The target is a DUF1902 domain-containing protein from Micromonosporaceae.

Target sequence: MSRAYRVIVTREDDAWLADVPDLPGTQTFARNLPSLDANVREAIALTEDLPEGAEVDLAISYEYRTGDA

Starting nanobody, numbered sequentially: QVQLQESGGGLVQAGGSLRLSCAVSGSISSISGVGWYRQAPGKQREFVASILDNGVELYRDSVKGRFTISRDNAKNTVYLQMNSLKPEDTAVYYCNAETLPRSPSSPGDEYWGQGTQVTVSS

Predicted starting complex, target first:
């Protein structure tokens, strides 16, 4: 049933930052992309009060935004 | 240990296409993501694209729609298909592999290839 979560990704210094616009206040960060994806799934699962393990099946659409021109 | 070998670089005219390959060998079961970075002379290395072991893809916004990352698990190889190439895509392209951290307090490991030159002429 669940719709895809849109996740905005930016890079600052040596960290990847993620924000979930549809879930205000749901933000996380990590030092690499596999860790970022894991942290995003965990943060969404906590916010949505999902059963343990359900986060692996979340549909996520990442949008990487750069500040460079 | 993990080894990365890039190939597929070269010289191409603007508007052309190239496909880069990154062959991954060694202790590959621990690899959770493989991606590409690039560095032009006098510039900082920048993220291009990445594909995670769960199929998630991420792209730098300036290459989205022109570049496609993919993986062939049977060959342990990640590809970067680069279409509609522009002179500003000229750079050394590096393959990068990352693991998940073994504990929350430690970083994951990362591995780098030696790089392959891509030159786009006008």
């Amino acid at each position: 049933m669940s719709r895809a979560y849109r996740v905005i990704v930016t890079r600052e210094d040596d960290a990847w930052l993620a924000d979930v616009p549809d879930l205000p206040g749901t933000q996380t960060f990590a030092r690499n992309l596999p860790s970022l994806d894991a942290n995003v799934r965990e943060a969404i699962a906590l916010t949505e009060d999902l059963p343990e393990g359900a986060e692996v099946d979340l549909a996520i659409s990442y949008e990487y935004r750069t500040g460079d021109a | 240990q993990v080894q990365l070998q890039e190939s597929g670089g070269g010289l191409v005219q603007a508007g052309g296409s190239l496909r880069l390959s990154c062959a991954v060998s060694g202790s590959i079961s621990s690899i959770s993501g493989v991606g590409w970075y690039r560095q032009a002379p006098g510039k900082q290395r920048e993220f291009v694209a990445s594909i995670l072991d769960n199929g998630v893809e991420l792209y730098r916004d300036s290459v989205k729609g022109r570049f496609t990352i993919s993986r062939d698990n049977a060959k342990n190889t990640v590809y970067l298909q680069m279409n509609s190439l522009k002179p500003e895509d000229t750079a050394v392209y590096y393959c990068n592999a990352e693991t998940l951290p073994r504990s929350p307090s430690s970083p994951g490991d990362e591995y780098w290839g030696q790089g392959t030159q891509v030159t786009v002429s006008s």

All structures and binding effects here are computed predictions, so experiments might show something different.

## Trial 1: L52D+T99A

The binder's Leu52 (CDR2) rested against target Leu33, Pro34 and Asp37, while its Thr99 (CDR3) made a backbone hydrogen bond to target Asn32. The variant was predicted to be a far worse binder than the current lead, the starting design. No reliable pose emerged. Aspartate probably suited neither the greasy patch nor its acidic neighbor.

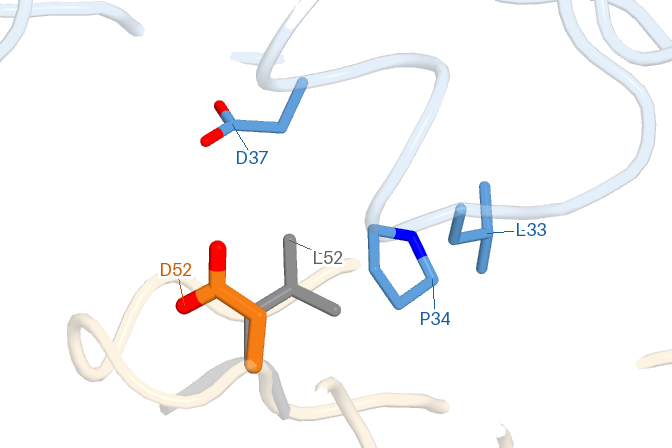
L52D overlaid on the earlier pose by target Leu33, Pro34 and Asp37, with the old side chain gray, the new one orange and target residues blue. Throughout, dashed lines are the polar contacts of just the one model drawn; the text counts only contacts that most of the models share.

## Trial 2: S32V+N54F

The binder's Ser32 (CDR1) touched target Pro34, and its Asn54 (CDR2) hydrogen-bonded to target Asp37. With both mutations, predicted binding was much looser, and the placement was uncertain. Phenylalanine cannot supply that hydrogen bond, though valine may also have contributed.

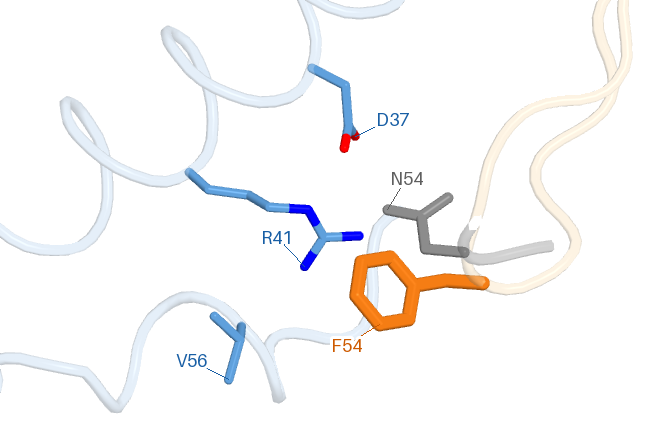
N54F near target Asp37, Arg41 and Val56.

## Trial 3: L52P+E98V

Alongside Leu52, this changed the binder's Glu98 (CDR3), which contacted target Asn32 and Pro34 and hydrogen-bonded to the target's Leu33 backbone. The nanobody was expected to bind far less readily and had no dependable pose. Proline may have distorted CDR2, and valine lacks glutamate's polar tip.

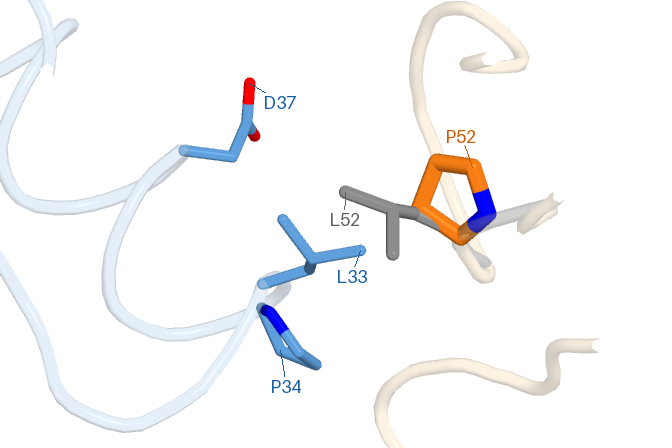
L52P overlaid on the earlier pose by target Leu33, Pro34 and Asp37.

## Trial 4: N54D+E98Y

The binder's Asn54 and Glu98 hydrogen-bonded to target Asp37 and Leu33, respectively. This variant was modelled as a much worse binder than the current lead, with no trustworthy complex. Facing one carboxylate with another could have caused repulsion, and tyrosine may have been too bulky.

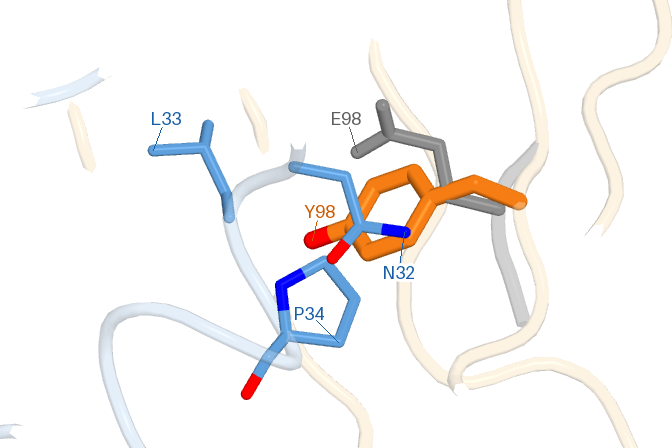
E98Y overlaid on the earlier pose by target Asn32, Leu33 and Pro34.

## Trial 5: L52F+L58A

Both of these binder CDR2 leucines touched target Leu33, and Leu58 also reached target Tyr62. Once they were replaced, computed binding loosened sharply and the pose was unresolved. Plausibly the ring crowded one spot while alanine left a hollow at the other.

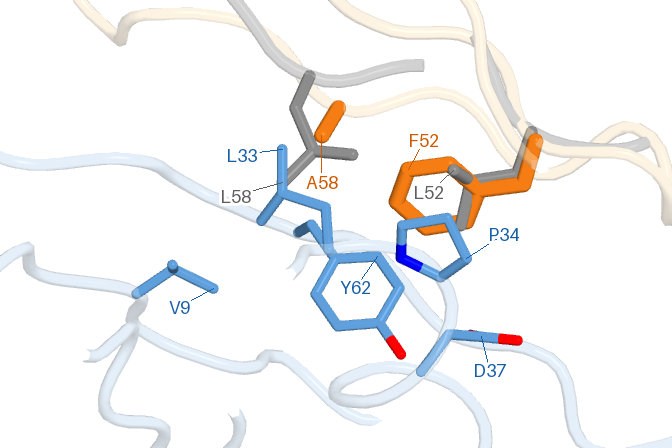
L52F+L58A with target Val9, Leu33, Pro34, Asp37 and Tyr62.

## Trial 6: S32T+L100P

The binder's Ser32 and Leu100 (CDR3) both leaned on target Pro34. The mutated nanobody was predicted to bind less readily. Its Thr32 kept that contact and its Leu58 reached target Val9, but Pro100 made no lasting contact. Binder Glu98 also lost target Pro34, and binder Thr99 lost its hydrogen bond, suggesting that proline disturbed CDR3.

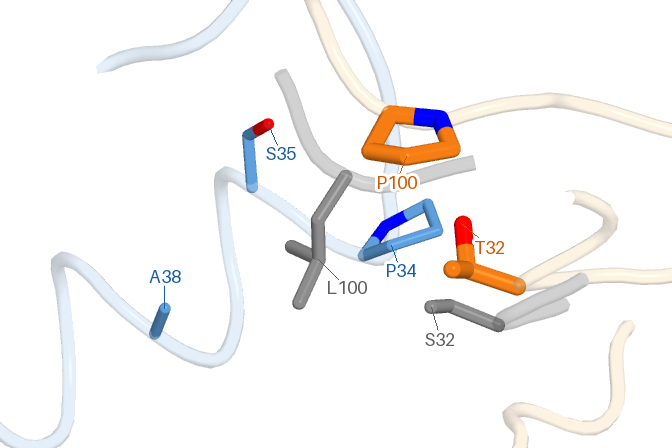
S32T+L100P near target Pro34, Ser35 and Ala38.

## Trial 7: V56R+Y59D

In the binder's CDR2, Val56 lay against target Tyr62, and Tyr59 grazed target Tyr64. The variant was a far worse predicted binder than the current lead and could not be placed reliably. Charges may have been unwelcome beside these aromatics, especially with target Arg41 near the new arginine.

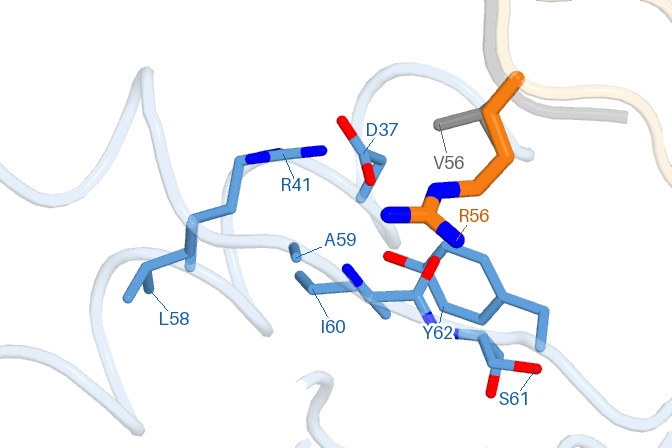
V56R overlaid on the earlier pose, with target residues including Asp37, Arg41 and Tyr62.

## Trial 8: S32G+N54H

The binder's Ser32 met target Pro34, and its Asn54 bonded to target Asp37. With these mutations, modelled binding was about as before, so the current lead stayed. Binder His54 traded the hydrogen bond for contact with target Arg41, and binder Leu58 reached target Val9. Meanwhile, the binder's Gly32 only brushed target Pro34, and its Leu52 lost that residue. Gains and losses perhaps cancelled.

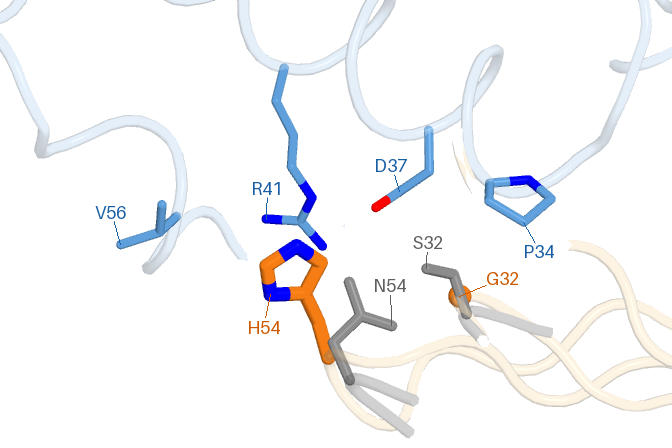
N54H+S32G with target Pro34, Asp37, Arg41 and Val56.

## Trial 9: L52R+N54P

The binder's Leu52 and Asn54 both met target Asp37, through packing and a hydrogen bond, respectively. The nanobody was now expected to bind much less readily, without a credible pose. Arginine could in principle pair with aspartate, but it likely fitted the adjoining nonpolar surface poorly, and proline cannot donate a hydrogen bond.

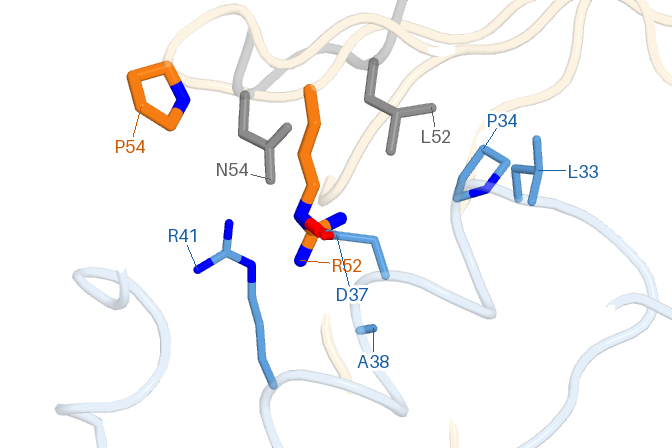
L52R+N54P with target Leu33, Pro34, Asp37, Ala38 and Arg41.

## Trial 10: L58Y+Y59I

The binder's Leu58 sat against target Leu33 and Tyr62, while its Tyr59 skimmed target Tyr64. The variant was predicted to be a far better binder and became the current lead.

Binder Tyr58 contacted target Val9, Leu33, Leu36 and Tyr62 and hydrogen-bonded to the backbone at target Leu33 and Asp37. Binder Ile59 formed backbone-to-backbone hydrogen bonds with target Tyr62 and Tyr64. The framework's Asp61 also bonded to that Tyr64 backbone, despite approaching the like-charged target Glu63. Tyrosine apparently filled a hydrophobic pocket while anchoring its hydroxyl, and strand-favoring isoleucine may have helped the backbones pair.

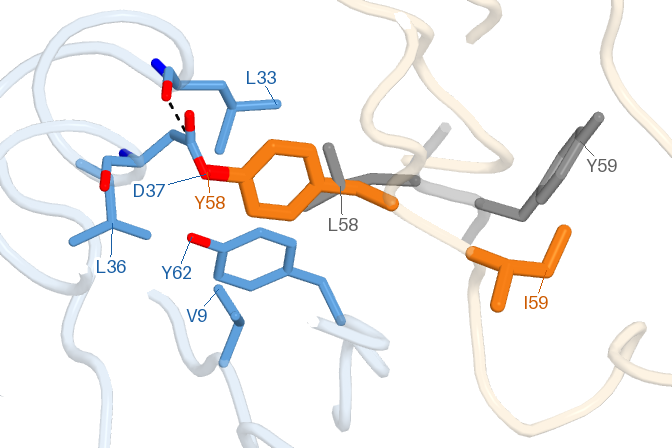
L58Y+Y59I with target Val9, Leu33, Leu36, Asp37 and Tyr62.

## Trial 11: L52M+L100F

The binder's Leu52 and Leu100 both contacted target Pro34. With the substitutions in place, predicted binding was far looser, and no convincing pose remained. Both replacements were hydrophobic, so shape probably mattered here as well as greasiness.

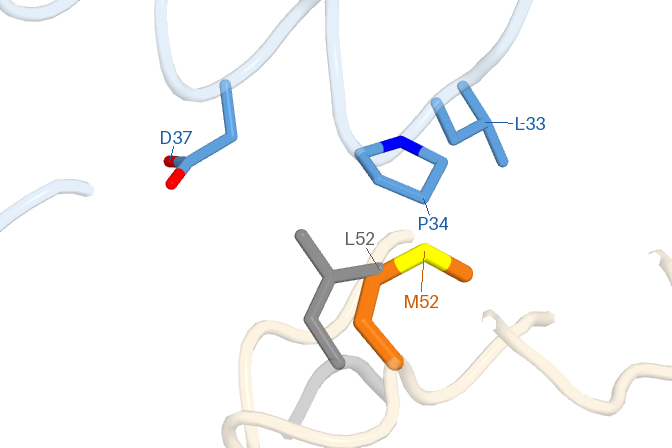
L52M beside target Leu33, Pro34 and Asp37.

## Trial 12: S32A+S103I

The binder's Ser32 touched target Pro34, whereas its Ser103 (CDR3) had no stable contact. The nanobody was computed to bind more readily, and this became the current lead. Its Ala32 kept the contact and its Ile103 made no lasting one. A methyl group may suit the proline ring, but the contacts did not explain the gain.

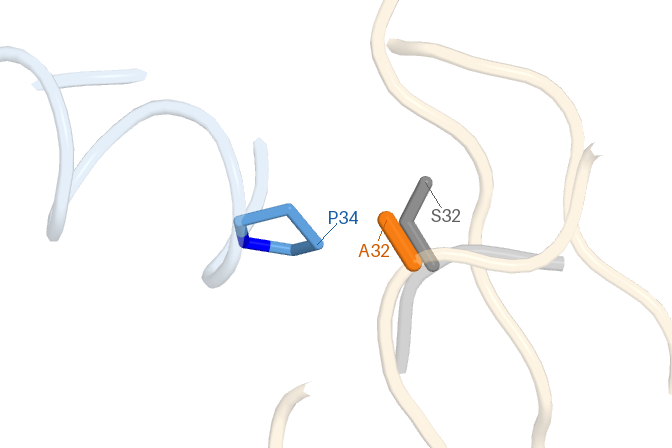
S32A beside target Pro34.

## Trial 13: Y58L+I59Y

This restored the original residues where the binder's Tyr58 filled the pocket and its Ile59 paired with the target strand. The variant was modelled as a much worse binder than the current lead. Binder Leu58 reached only target Leu33 and Tyr62, and the backbone bonds from binder positions 59 and 61 vanished. A new contact between binder Leu100 and target Ser35 evidently could not compensate.

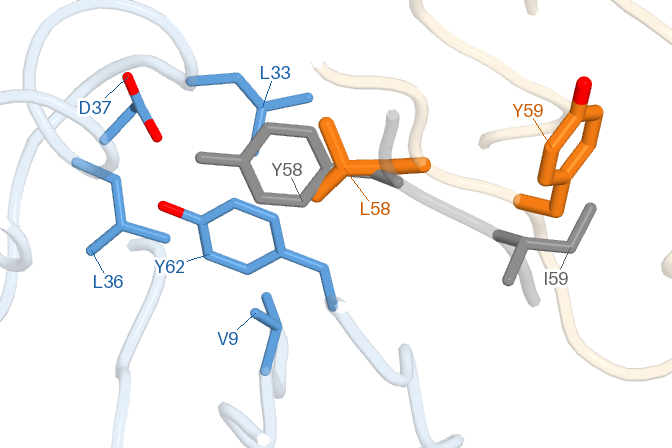
Y58L+I59Y with target Val9, Leu33, Leu36, Asp37 and Tyr62.

## Trial 14: I59V+G108L

The binder's Ile59 bonded to the backbone of target Tyr62 and Tyr64, and its Gly108 (CDR3) grazed target Asn32. After both changes, expected binding was much looser. The pose shifted: binder Val59 had no persistent contact, Leu108 only brushed target Pro34 and Asp37, and Tyr58 lost target Leu36. Valine also favors strands, so the added bulk at 108 may have been responsible.

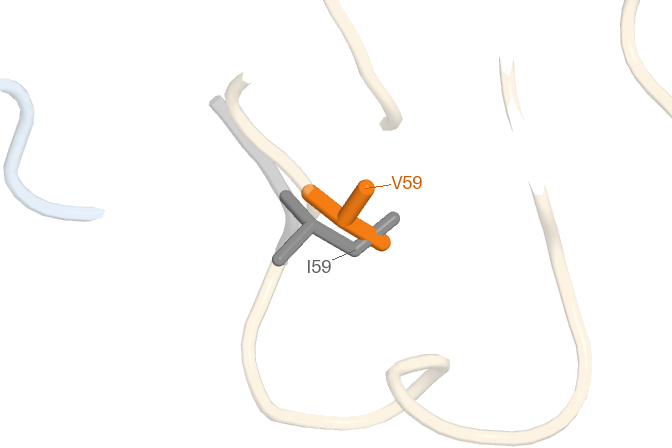
I59V with the old binder overlaid on the new pose, and no target residue close enough to draw.

## Trial 15: I59L+T99Y

Both binder residues bonded through their backbones, Ile59 to target Tyr62 and Tyr64, and Thr99 to target Asn32. The nanobody was predicted to bind far less readily. Its Leu59 kept only the Tyr64 bond. Its Tyr99 still bonded to Asn32, but neighboring Glu98 lost that contact and its hydrogen bond to target Leu33. Both regions seemed sensitive to side-chain shape.

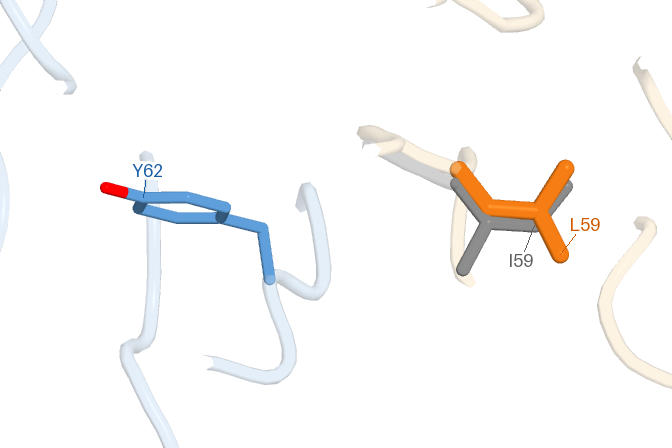
I59L near target Tyr62.

## Trial 16: V56T+E57I

The binder's Val56 rested on target Tyr62, which its Glu57 scarcely reached. The variant was a better predicted binder and became the current lead. Binder Thr56 kept the contact and hydrogen-bonded to target Arg41, while binder Ile57 paired with the target's Tyr62 backbone. Threonine offers a hydroxyl in a valine-like shape, and isoleucine likely extended the strand pairing. Together they apparently outweighed the loss of binder Glu98's hydrogen bond to target Leu33.

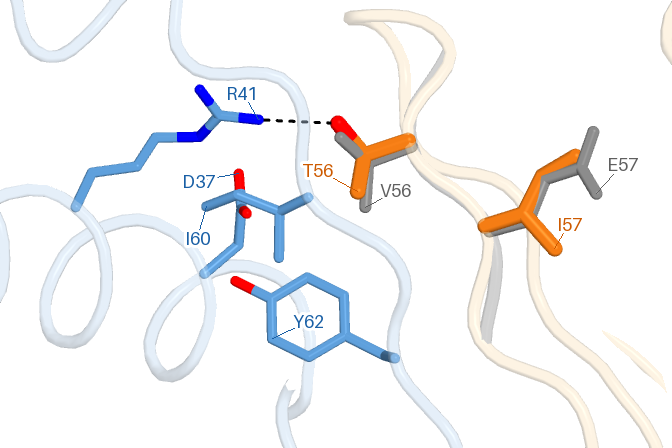
V56T+E57I with target Asp37, Arg41, Ile60 and Tyr62.

## Trial 17: L52Q+E98M

The binder's Leu52 now touched target Pro34 and Asp37, and its Glu98 touched target Asn32 and Pro34. With both replaced, computed binding was far looser and the pose was uncertain. Swapping nonpolar for polar at one site and the reverse at the other may have mismatched both.

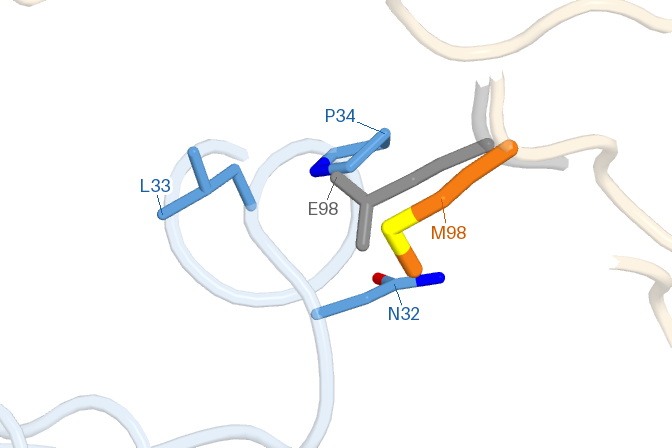
E98M overlaid on the earlier pose by target Asn32, Leu33 and Pro34.

## Trial 18: S50A+L52V

The binder's Ser50 (CDR2) skimmed target Leu33, and its Leu52 spanned target Pro34 and Asp37. The nanobody was expected to bind much less readily. Its Ala50 remained marginal, and its Val52 kept Pro34 but lost Asp37, although Glu98 regained its hydrogen bond. Valine was probably too short.

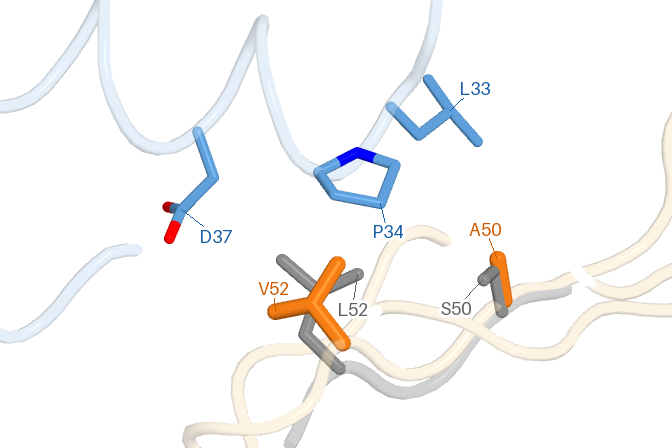
L52V+S50A with target Leu33, Pro34 and Asp37.

## What the predictions favor

The best design came from trial 16 and carried S32A+V56T+E57I+L58Y+Y59I+S103I. It had a confidently modelled interface and was predicted to bind far better than the start.

Final sequence: QVQLQESGGGLVQAGGSLRLSCAVSGSISSIAGVGWYRQAPGKQREFVASILDNGTIYIRDSVKGRFTISRDNAKNTVYLQMNSLKPEDTAVYYCNAETLPRIPSSPGDEYWGQGTQVTVSS

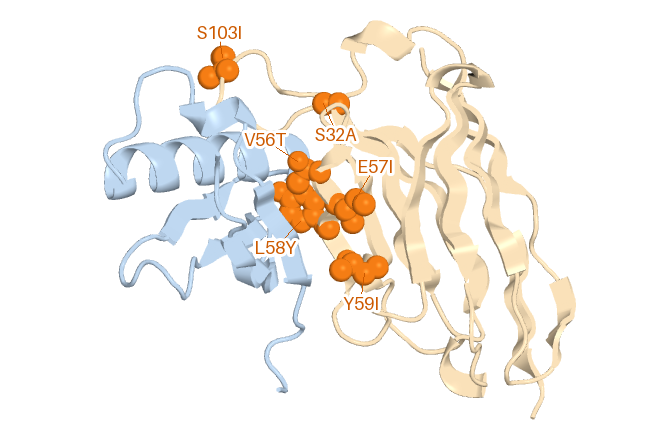
The final complex, with the target pale blue, the binder pale orange and the changed side chains as orange spheres.

Along the target's Tyr62 to Tyr64 strand, the predictions favor backbone pairing through binder Ile57, Ile59 and Asp61. Binder position 58 wants tyrosine for the pocket of target Val9, Leu33, Leu36 and Tyr62, and position 56 suits threonine, which reaches target Arg41. In the framework, Phe47 covers target Trp16, Leu33 and Tyr64, and Lys64 forms a salt bridge with target Glu63.

Around target Pro34, the predictions favor a small residue at binder position 32, leucines at 52 and 100, and Glu98 and Thr99 beside target Asn32. Binder Asn54 suits target Asp37, though histidine was tolerated alongside S32G.

Avoid prolines at these contacts, acids facing target Asp37, charges at binder positions 56 and 59, and replacing the binder's Leu52, Glu98 or Ile59. Mutations always came in pairs, so these individual preferences remain inferences.